The starting design is a 63-residue minibinder that lays its first and third helices against a mostly helical site on FlgN protein from Rhodohalobacter mucosus. All structures and binding outcomes described here come from computation, not measurement.

Target sequence: MNQTMTIAAADPQPGTGTLAESLKSLCEGYRQTKQLLNKQITAVIGNDLHKLNELIREQTEAYDDLQNSEEQFRSQLVQLFQKYYPDHEHPSLKKVIDAVEGPAAELDDLRENLYTEIDKTEKIRSALVQLLEFASEYNRDTIATLSNLTGGKAESYNPEGKVERGESASIGLNRKI

Starting design: MDDIKKYIIYQIAQEDLQLIVKYWLDGDKEKVEKEINKKISETDNEEIKKFYKKFKKYLDSLL

Here is the predicted structure of the unmutated complex.
Amino acid sequence: MNQTMTIAAADPQPGTGTLAESLKSLCEGYRQTKQLLNKQITAVIGNDLHKLNELIREQTEAYDDLQNSEEQFRSQLVQLFQKYYPDHEHPSLKKVIDAVEGPAAELDDLRENLYTEIDKTEKIRSALVQLLEFASEYNRDTIATLSNLTGGKAESYNPEGKVERGESASIGLNRKI
Amino acid sequence: MDDIKKYIIYQIAQEDLQLIVKYWLDGDKEKVEKEINKKISETDNEEIKKFYKKFKKYLDSLL
């Protein structure tokens, strides 16, 4: 069995299956980021600085994976959008969904799920910042120790900064004209 | 003075805060409120009561 036979038999609108897989990958990337942020909240409240530092390293890797997934999604979206709307300048997932016949419901469900996962992740990131402030009022050494562990990088580590990078991926999706 | 007292209160409460946060992250608002009210009712110490009331305010402001 080979790819040519699978492609010819399984994809009545070429490219829509690949777009759906890229949306699923984005959703999973945000889900993984949310799980890491939840663990960071627990570590912050528990004053577990070793675990928090480990989780920050994992979050950096997860962010890189999420950026790669966003780039793959954008590439697939642009290719498919140009097929259906060759005269339009700005790719739109909504317009692609409106143009496809077979998988439109699946793609729209994935689109809605993606927005939900992004929103949940950004809310958890904001909550982490607020709970860091609560913990710092009662345990000032936690914040000072975190700053010392990163050797000056603590000034650049900011859950809001990670949200801005995640929002850059969201900005790409939210700019679905 | 207040820093040492705040640290001691936090260290005593730490495991209970982690449980409350786990319920809160799961979206279980009833368990969050039940546990916080339980901790407030278990103590005669006004500073510990204020601590849990403040923590509840923080969680309620986060959606």

From the first helix, the binder's Tyr10, Leu17, Gln18 and Val21 gather around the target's Ile45. From the third, Phe51, Phe55 and Tyr58 meet the target's Phe134. The binder's Lys6 and Lys54 both form salt bridges with the target's Glu137. Each round makes swaps in the incumbent, the best design so far, and is judged against it.

What happens in round 1, with lysine 54 to arginine and leucine 62 to histidine?

Prediction: The modelled interaction gets weaker. No reliable pose emerges, so the new contacts are unknown. Arginine keeps the charge that pairs with the target's Glu137, while histidine brings polarity where leucine rests on the target's Ala127, Gln130 and Leu131. Either swap could be responsible.

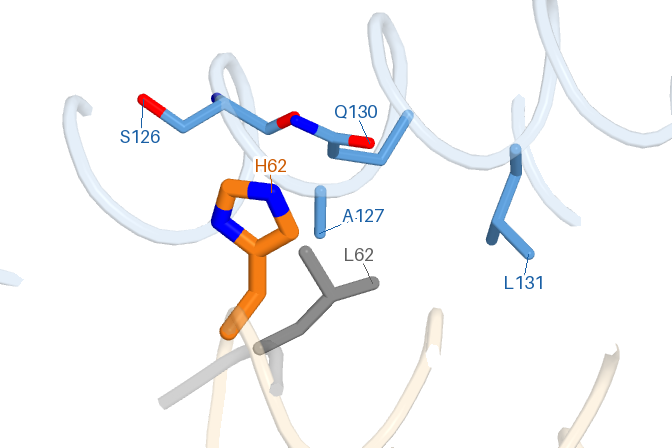
Leucine 62 to histidine near the target's Ala127, Gln130 and Leu131, with the old side chain gray, the new one orange and target residues blue. Each close-up shows one of several predicted models, with close polar atoms joined by dashes; only those that persist from model to model count as bonds in the text.

How does round 2 fare, with tyrosine 7 to isoleucine, glutamine 14 to leucine and leucine 62 to phenylalanine?

Prediction: This variant is predicted to bind far worse, and it cannot be placed with confidence. Leucine cannot make Gln14's side-chain hydrogen bond to the backbone of the target's Gly46. Phenylalanine may also crowd Leu62's spot, and isoleucine may miss Tyr7's contact with the target's Asn139.

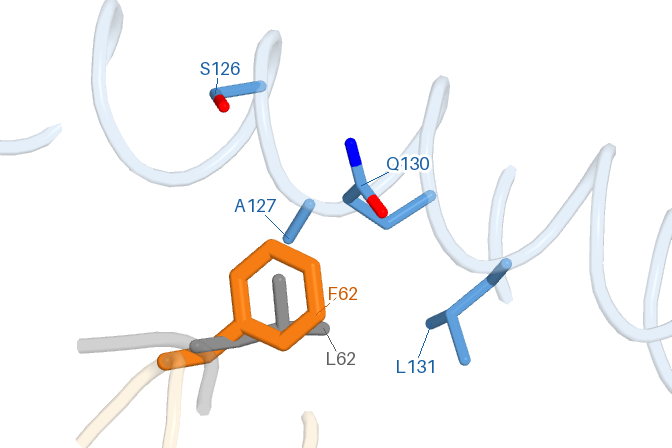
Leucine 62 to phenylalanine, overlaid on the incumbent's pose near the target's Ala127, Gln130 and Leu131.

What of round 3, with lysine 6 to alanine, leucine 17 to phenylalanine and lysine 54 to proline?

Prediction: The set is predicted to be severely damaging, leaving no trustworthy pose. Both lysines that pair with the target's Glu137 are gone, and a rigid ring replaces leucine against the target's Ile45. Proline, which lacks a backbone amide hydrogen, may also disrupt the binder's third helix.

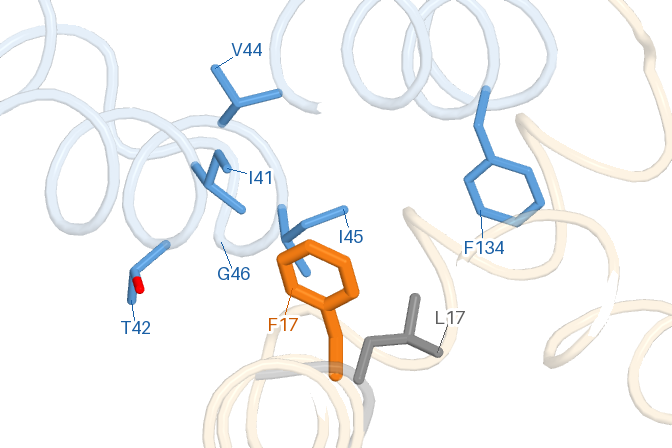
Leucine 17 to phenylalanine, overlaid on the incumbent's pose near the target's Ile45 and Phe134.

Round 4 tries lysine 6 to phenylalanine, lysine 54 to glutamate and phenylalanine 55 to methionine. What follows?

Prediction: The modelled interaction gets much weaker, and the binder's placement is uncertain. Glutamate would face the target's Glu137 with a like charge, while phenylalanine cannot keep the other salt bridge. Methionine removes a ring that lies against the target's Phe134. All are plausible costs, but none is isolated.

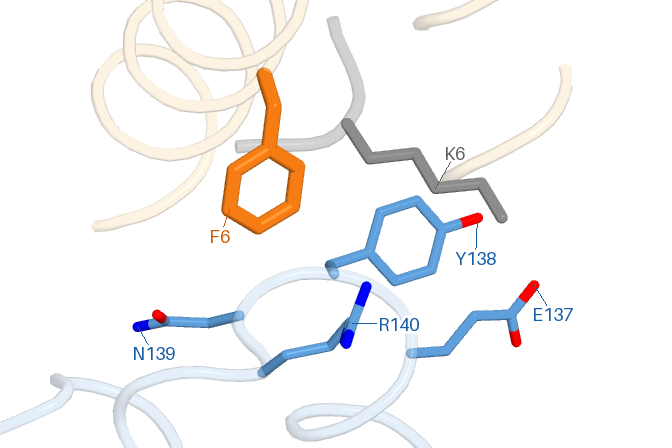
Lysine 6 to phenylalanine, overlaid on the incumbent's pose near the target's Glu137 and Tyr138.

What comes of round 5, with tyrosine 7 to phenylalanine, lysine 22 to arginine and phenylalanine 55 to valine?

Prediction: Much worse binding is predicted, with no dependable pose. The first two swaps are conservative: position 7, beside the target's Asn139, loses only a hydroxyl, and Lys22 has no lasting target contact. Valine is the likeliest cause, being short for reaching the target's Phe134 and poorly suited to helices.

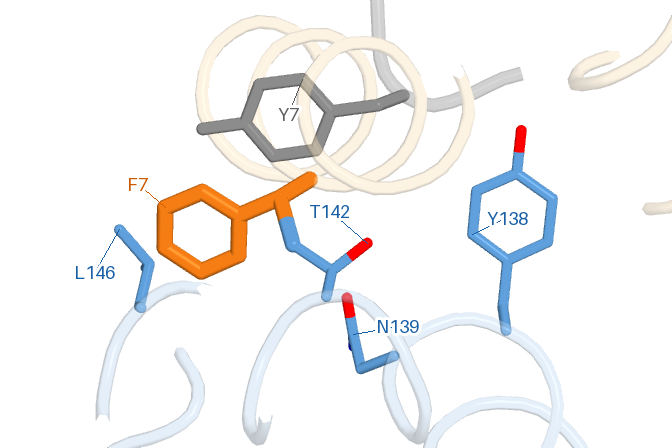
Tyrosine 7 to phenylalanine near the target's Tyr138 and Asn139.

What does phenylalanine 51 to glutamine do in round 6?

Prediction: On its own, this swap is predicted to be highly damaging. The binder's Phe51 nestles against the target's Phe134 and Tyr138, and with glutamine no convincing pose remains. A polar amide is probably a poor substitute for a nonpolar ring in this aromatic cluster.

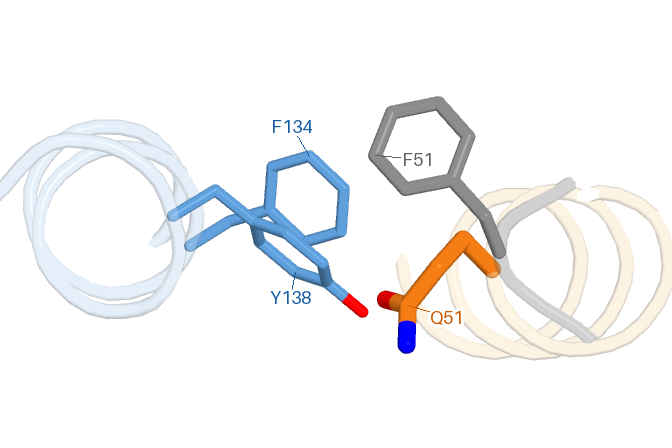
Phenylalanine 51 to glutamine, overlaid on the incumbent's pose beside the target's Phe134 and Tyr138.

And round 7, with tyrosine 7 to glutamate, phenylalanine 51 to leucine and leucine 63 to arginine?

Prediction: The design is predicted to bind far worse, and its pose is unresolved. Leucine keeps position 51 nonpolar but offers no flat face to the target's Phe134 and Tyr138. The other swaps could matter too, adding charges where Tyr7 meets the target's Asn139 and Leu63 grazes the target's Lys123.

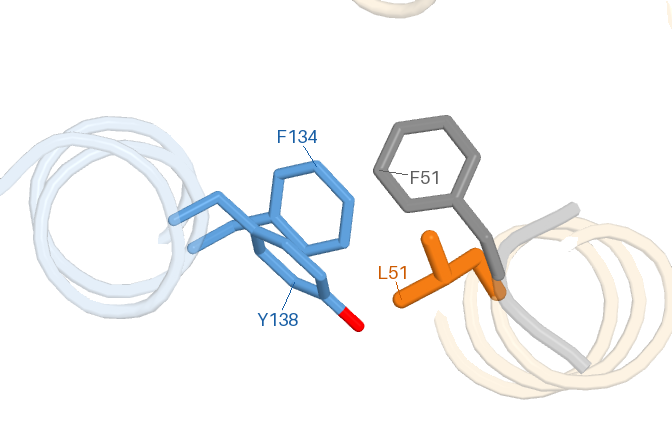
Phenylalanine 51 to leucine, overlaid on the incumbent's pose beside the target's Phe134 and Tyr138.

How does round 8 fare, with lysine 6 to arginine, tryptophan 24 to tyrosine and lysine 54 to leucine?

Prediction: The modelled interaction gets much stronger, and this design becomes the incumbent. Leu54 trades a salt bridge for packing against the target's Phe134, Glu137 and Tyr138. Arg6 also gives up its bridge to the target's Glu137, but stays against Tyr138 and adds a backbone hydrogen bond with it. Tyr24 lies on the target's Lys123 and Ala127, where tryptophan covered Ala127 and Leu131.

Elsewhere, the binder's Val21 reaches the target's Leu131, and Tyr10 moves its hydrogen bond from the backbone of the target's Ile45 to that of Val44. The binder's Gln14 gains contact with the target's Ile45 but loses its bond to Gly46. Fuller cover of the aromatic patch may outweigh two exposed salt bridges, though the three swaps share the credit.

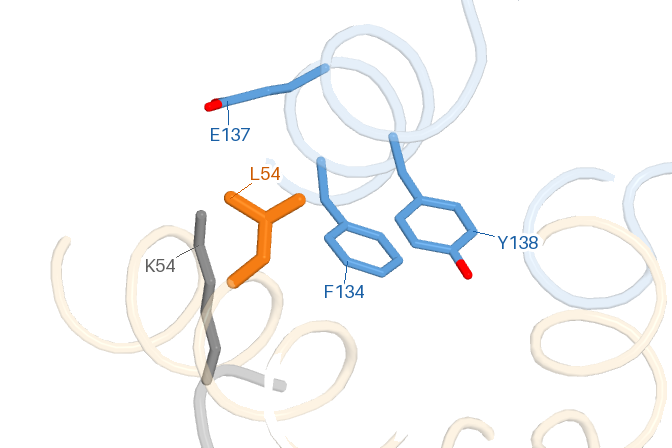
Lysine 54 to leucine beside the target's Phe134, Glu137 and Tyr138.

What happens in round 9, with tyrosine 10 to glutamate, glutamine 18 to glutamate and tyrosine 24 to tryptophan?

Prediction: Binding is predicted to be far worse, with no credible pose. Tyr10 bridges both halves of the site, touching the target's Ile45, Asn47, Phe134, Ala135 and Tyr138 while bonding to Val44. Glutamate would probably bury a charge there, and position 18 adds another beside the target's Ile45. The effect of restoring tryptophan cannot be separated out.

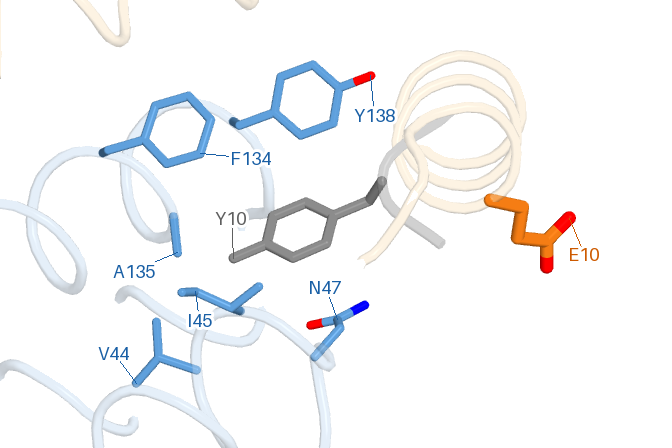
Tyrosine 10 to glutamate, overlaid on the incumbent's pose among the target's Val44, Ile45, Phe134 and Tyr138.

What does glutamine 14 to isoleucine do in round 10?

Prediction: The modelled interaction gets much weaker, and the binder has no settled placement. Gln14 lies against the target's Ile45 and Gly46. Its slender, polar-tipped side chain may suit the exposed backbone there in a way that branched, nonpolar isoleucine does not.

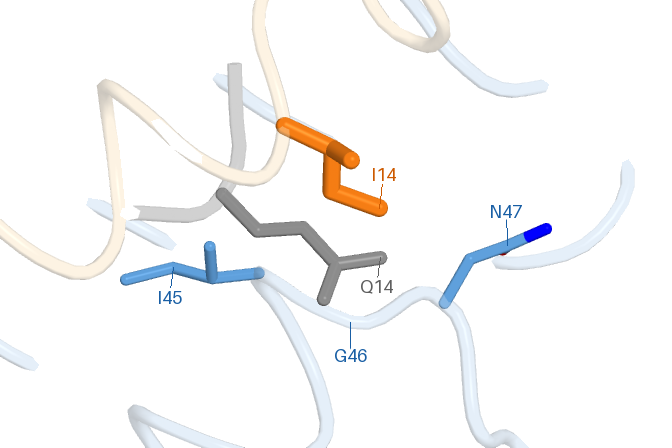
Glutamine 14 to isoleucine near the target's Ile45, Gly46 and Asn47.

What of leucine 17 to methionine, in round 11?

Prediction: The swap is predicted to be advantageous, and it joins the incumbent. Leucine touches only the target's Ile45, whereas methionine also reaches Phe134. Its longer, flexible chain seems to span the gap between them. The binder's Asp3 also picks up contact with the target's Thr142.

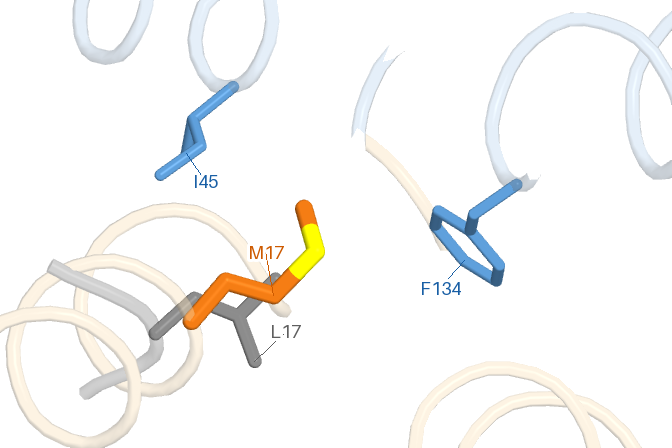
Leucine 17 to methionine beside the target's Ile45 and Phe134.

Round 12 brings arginine 6 to lysine, glutamine 11 to arginine and glutamine 18 to tryptophan. How does it go?

Prediction: The variant is predicted to bind worse. Lys6 still touches the target's Tyr138 but lacks arginine's backbone hydrogen bond and its contact with the target's Asp141. Trp18 stays on the target's Ile45 but drops the hydrogen bond that glutamine makes to Thr42 in the incumbent. Arg11 loses a glancing contact with the target's Asn47. The missing polar contacts may explain the decline.

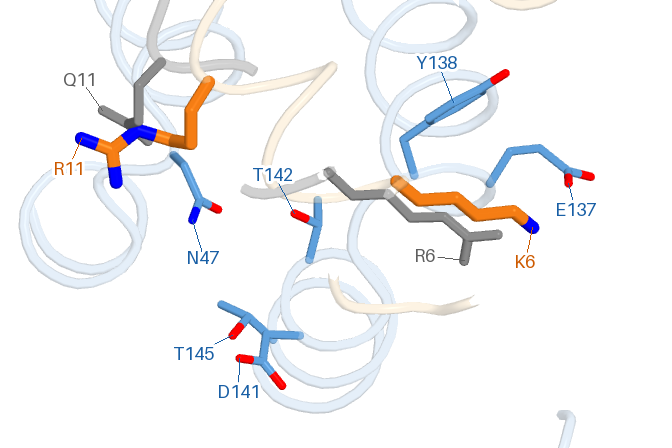
Arginine 6 to lysine and glutamine 11 to arginine near the target's Asn47, Tyr138 and Asp141.

What does methionine 17 to isoleucine do in round 13?

Prediction: This swap is predicted to be very damaging, and no reliable pose is found. Methionine touches the target's Ile45 and Phe134, and leucine earlier held on to Ile45, so being nonpolar is apparently not enough. Isoleucine branches right beside the backbone, which may spoil the fit.

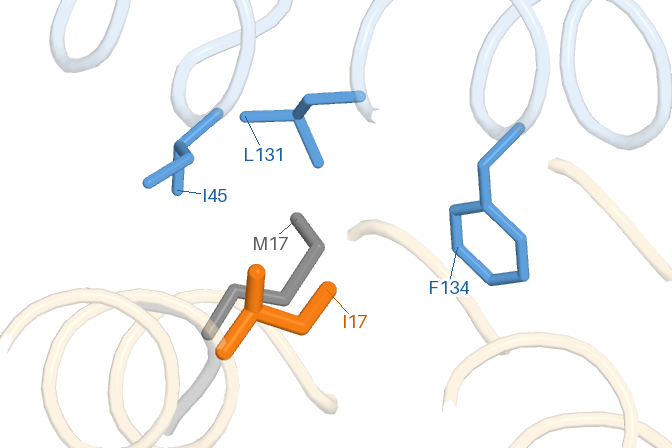
Methionine 17 to isoleucine near the target's Ile45, Leu131 and Phe134.

How does round 14 fare, with arginine 6 to methionine and glutamine 18 to histidine?

Prediction: The modelled interaction gets far weaker, leaving the pose in doubt. Methionine lacks the charged, hydrogen-bonding tip that Arg6 offers near the target's Tyr138 and Asp141. Histidine may not reproduce Gln18's bond to the target's Thr42. As in round 12, both positions change together, so their effects stay entangled.

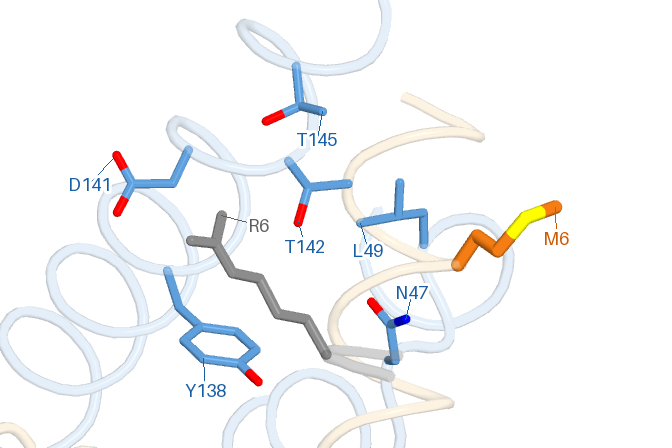
Arginine 6 to methionine, overlaid on the incumbent's pose near the target's Tyr138 and Asp141.

What comes of round 15, with arginine 6 to lysine, glutamine 14 to lysine and leucine 54 to lysine?

Prediction: Far worse binding is predicted. Lys54 restores the salt bridge with the target's Glu137 and touches Phe134, but no longer covers Tyr138. Lys6 loses the hydrogen bond to the target's Tyr138, and Lys14 lacks the bond to the target's Gly46 that glutamine shows in this incumbent. The binder's Tyr24 also leaves the target's Ala127. Neither the salt bridge nor new backbone bonds from the binder's Tyr10 and Gln18 appear to compensate.

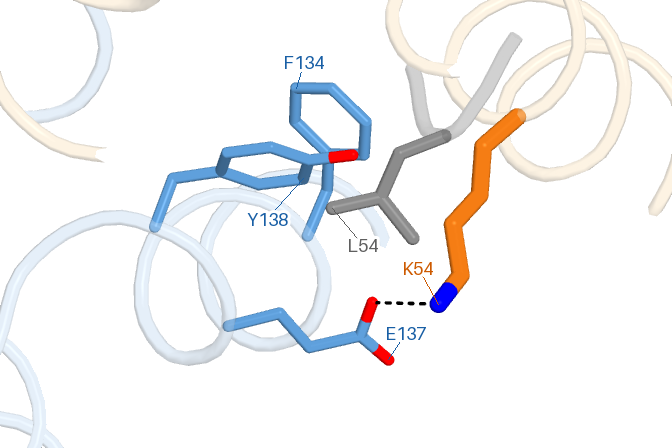
Leucine 54 to lysine beside the target's Phe134, Glu137 and Tyr138.

What happens in round 16, with isoleucine 4 to glutamate and tyrosine 7 to arginine?

Prediction: The design is predicted to bind better and becomes the incumbent. Neither new residue holds a steady target contact; before, Ile4 had none and Tyr7 only brushed the target's Asn47. The binder's Met1 now meets the target's Tyr138 and Tyr10 picks up Ala135, while the binder's Asp3 leaves the target's Thr142. These shifts do not clearly explain the gain. Glu4 and Arg7 sit about a turn apart and might steady the helix by pairing.

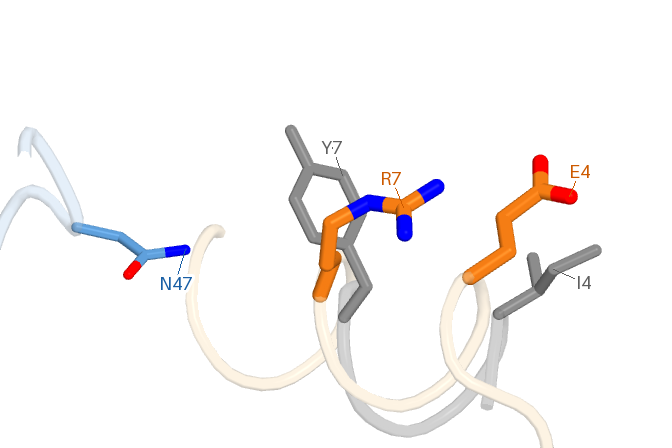
Tyrosine 7 to arginine and isoleucine 4 to glutamate, shown with the target's Asn47.

The best design overall is this last incumbent, carrying Glu4, Arg6, Arg7, Met17, Tyr24 and Leu54. It is predicted to bind far better than the starting design, with a confidently modelled interface.

Final design: MDDEKRRIIYQIAQEDMQLIVKYYLDGDKEKVEKEINKKISETDNEEIKKFYKLFKKYLDSLL

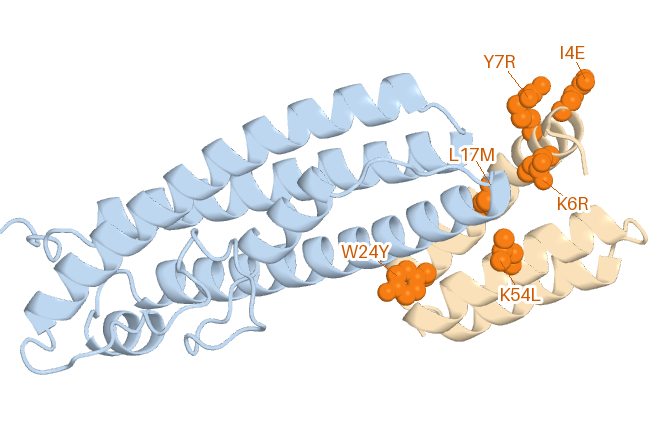
The whole final complex, with the target pale blue, the binder pale orange and side chains that differ from the start as orange spheres.

For this target, the predictions favor close, largely nonpolar cover of its Ile45, Phe134 and Tyr138. On the binder, that means tyrosine at 10 bridging the site, phenylalanine at 51 and 55, and leucine at 54. Position 17 does best with flexible methionine, although its contact with the target's Phe134 does not persist in the final model. The binder's Val21, Tyr24 and Leu62 extend the cover toward the target's Leu131 and Ala127.

Around that core, the predictions favor hydrogen-bonding side chains: arginine at 6 by the target's Tyr138, and glutamines at 14 and 18 by its Gly46 and Thr42. Binder positions 4 and 7 accept charge, and the target's Glu137 ends up paired with the binder's Lys57 and Tyr58. The clearest things to avoid, each shown by a single swap, are glutamine at 51 and isoleucine at 14 or 17. Combined swaps also warn, less firmly, against charge at 10, a small side chain at 55, proline in the third helix, and giving up packing at 54 for a salt bridge.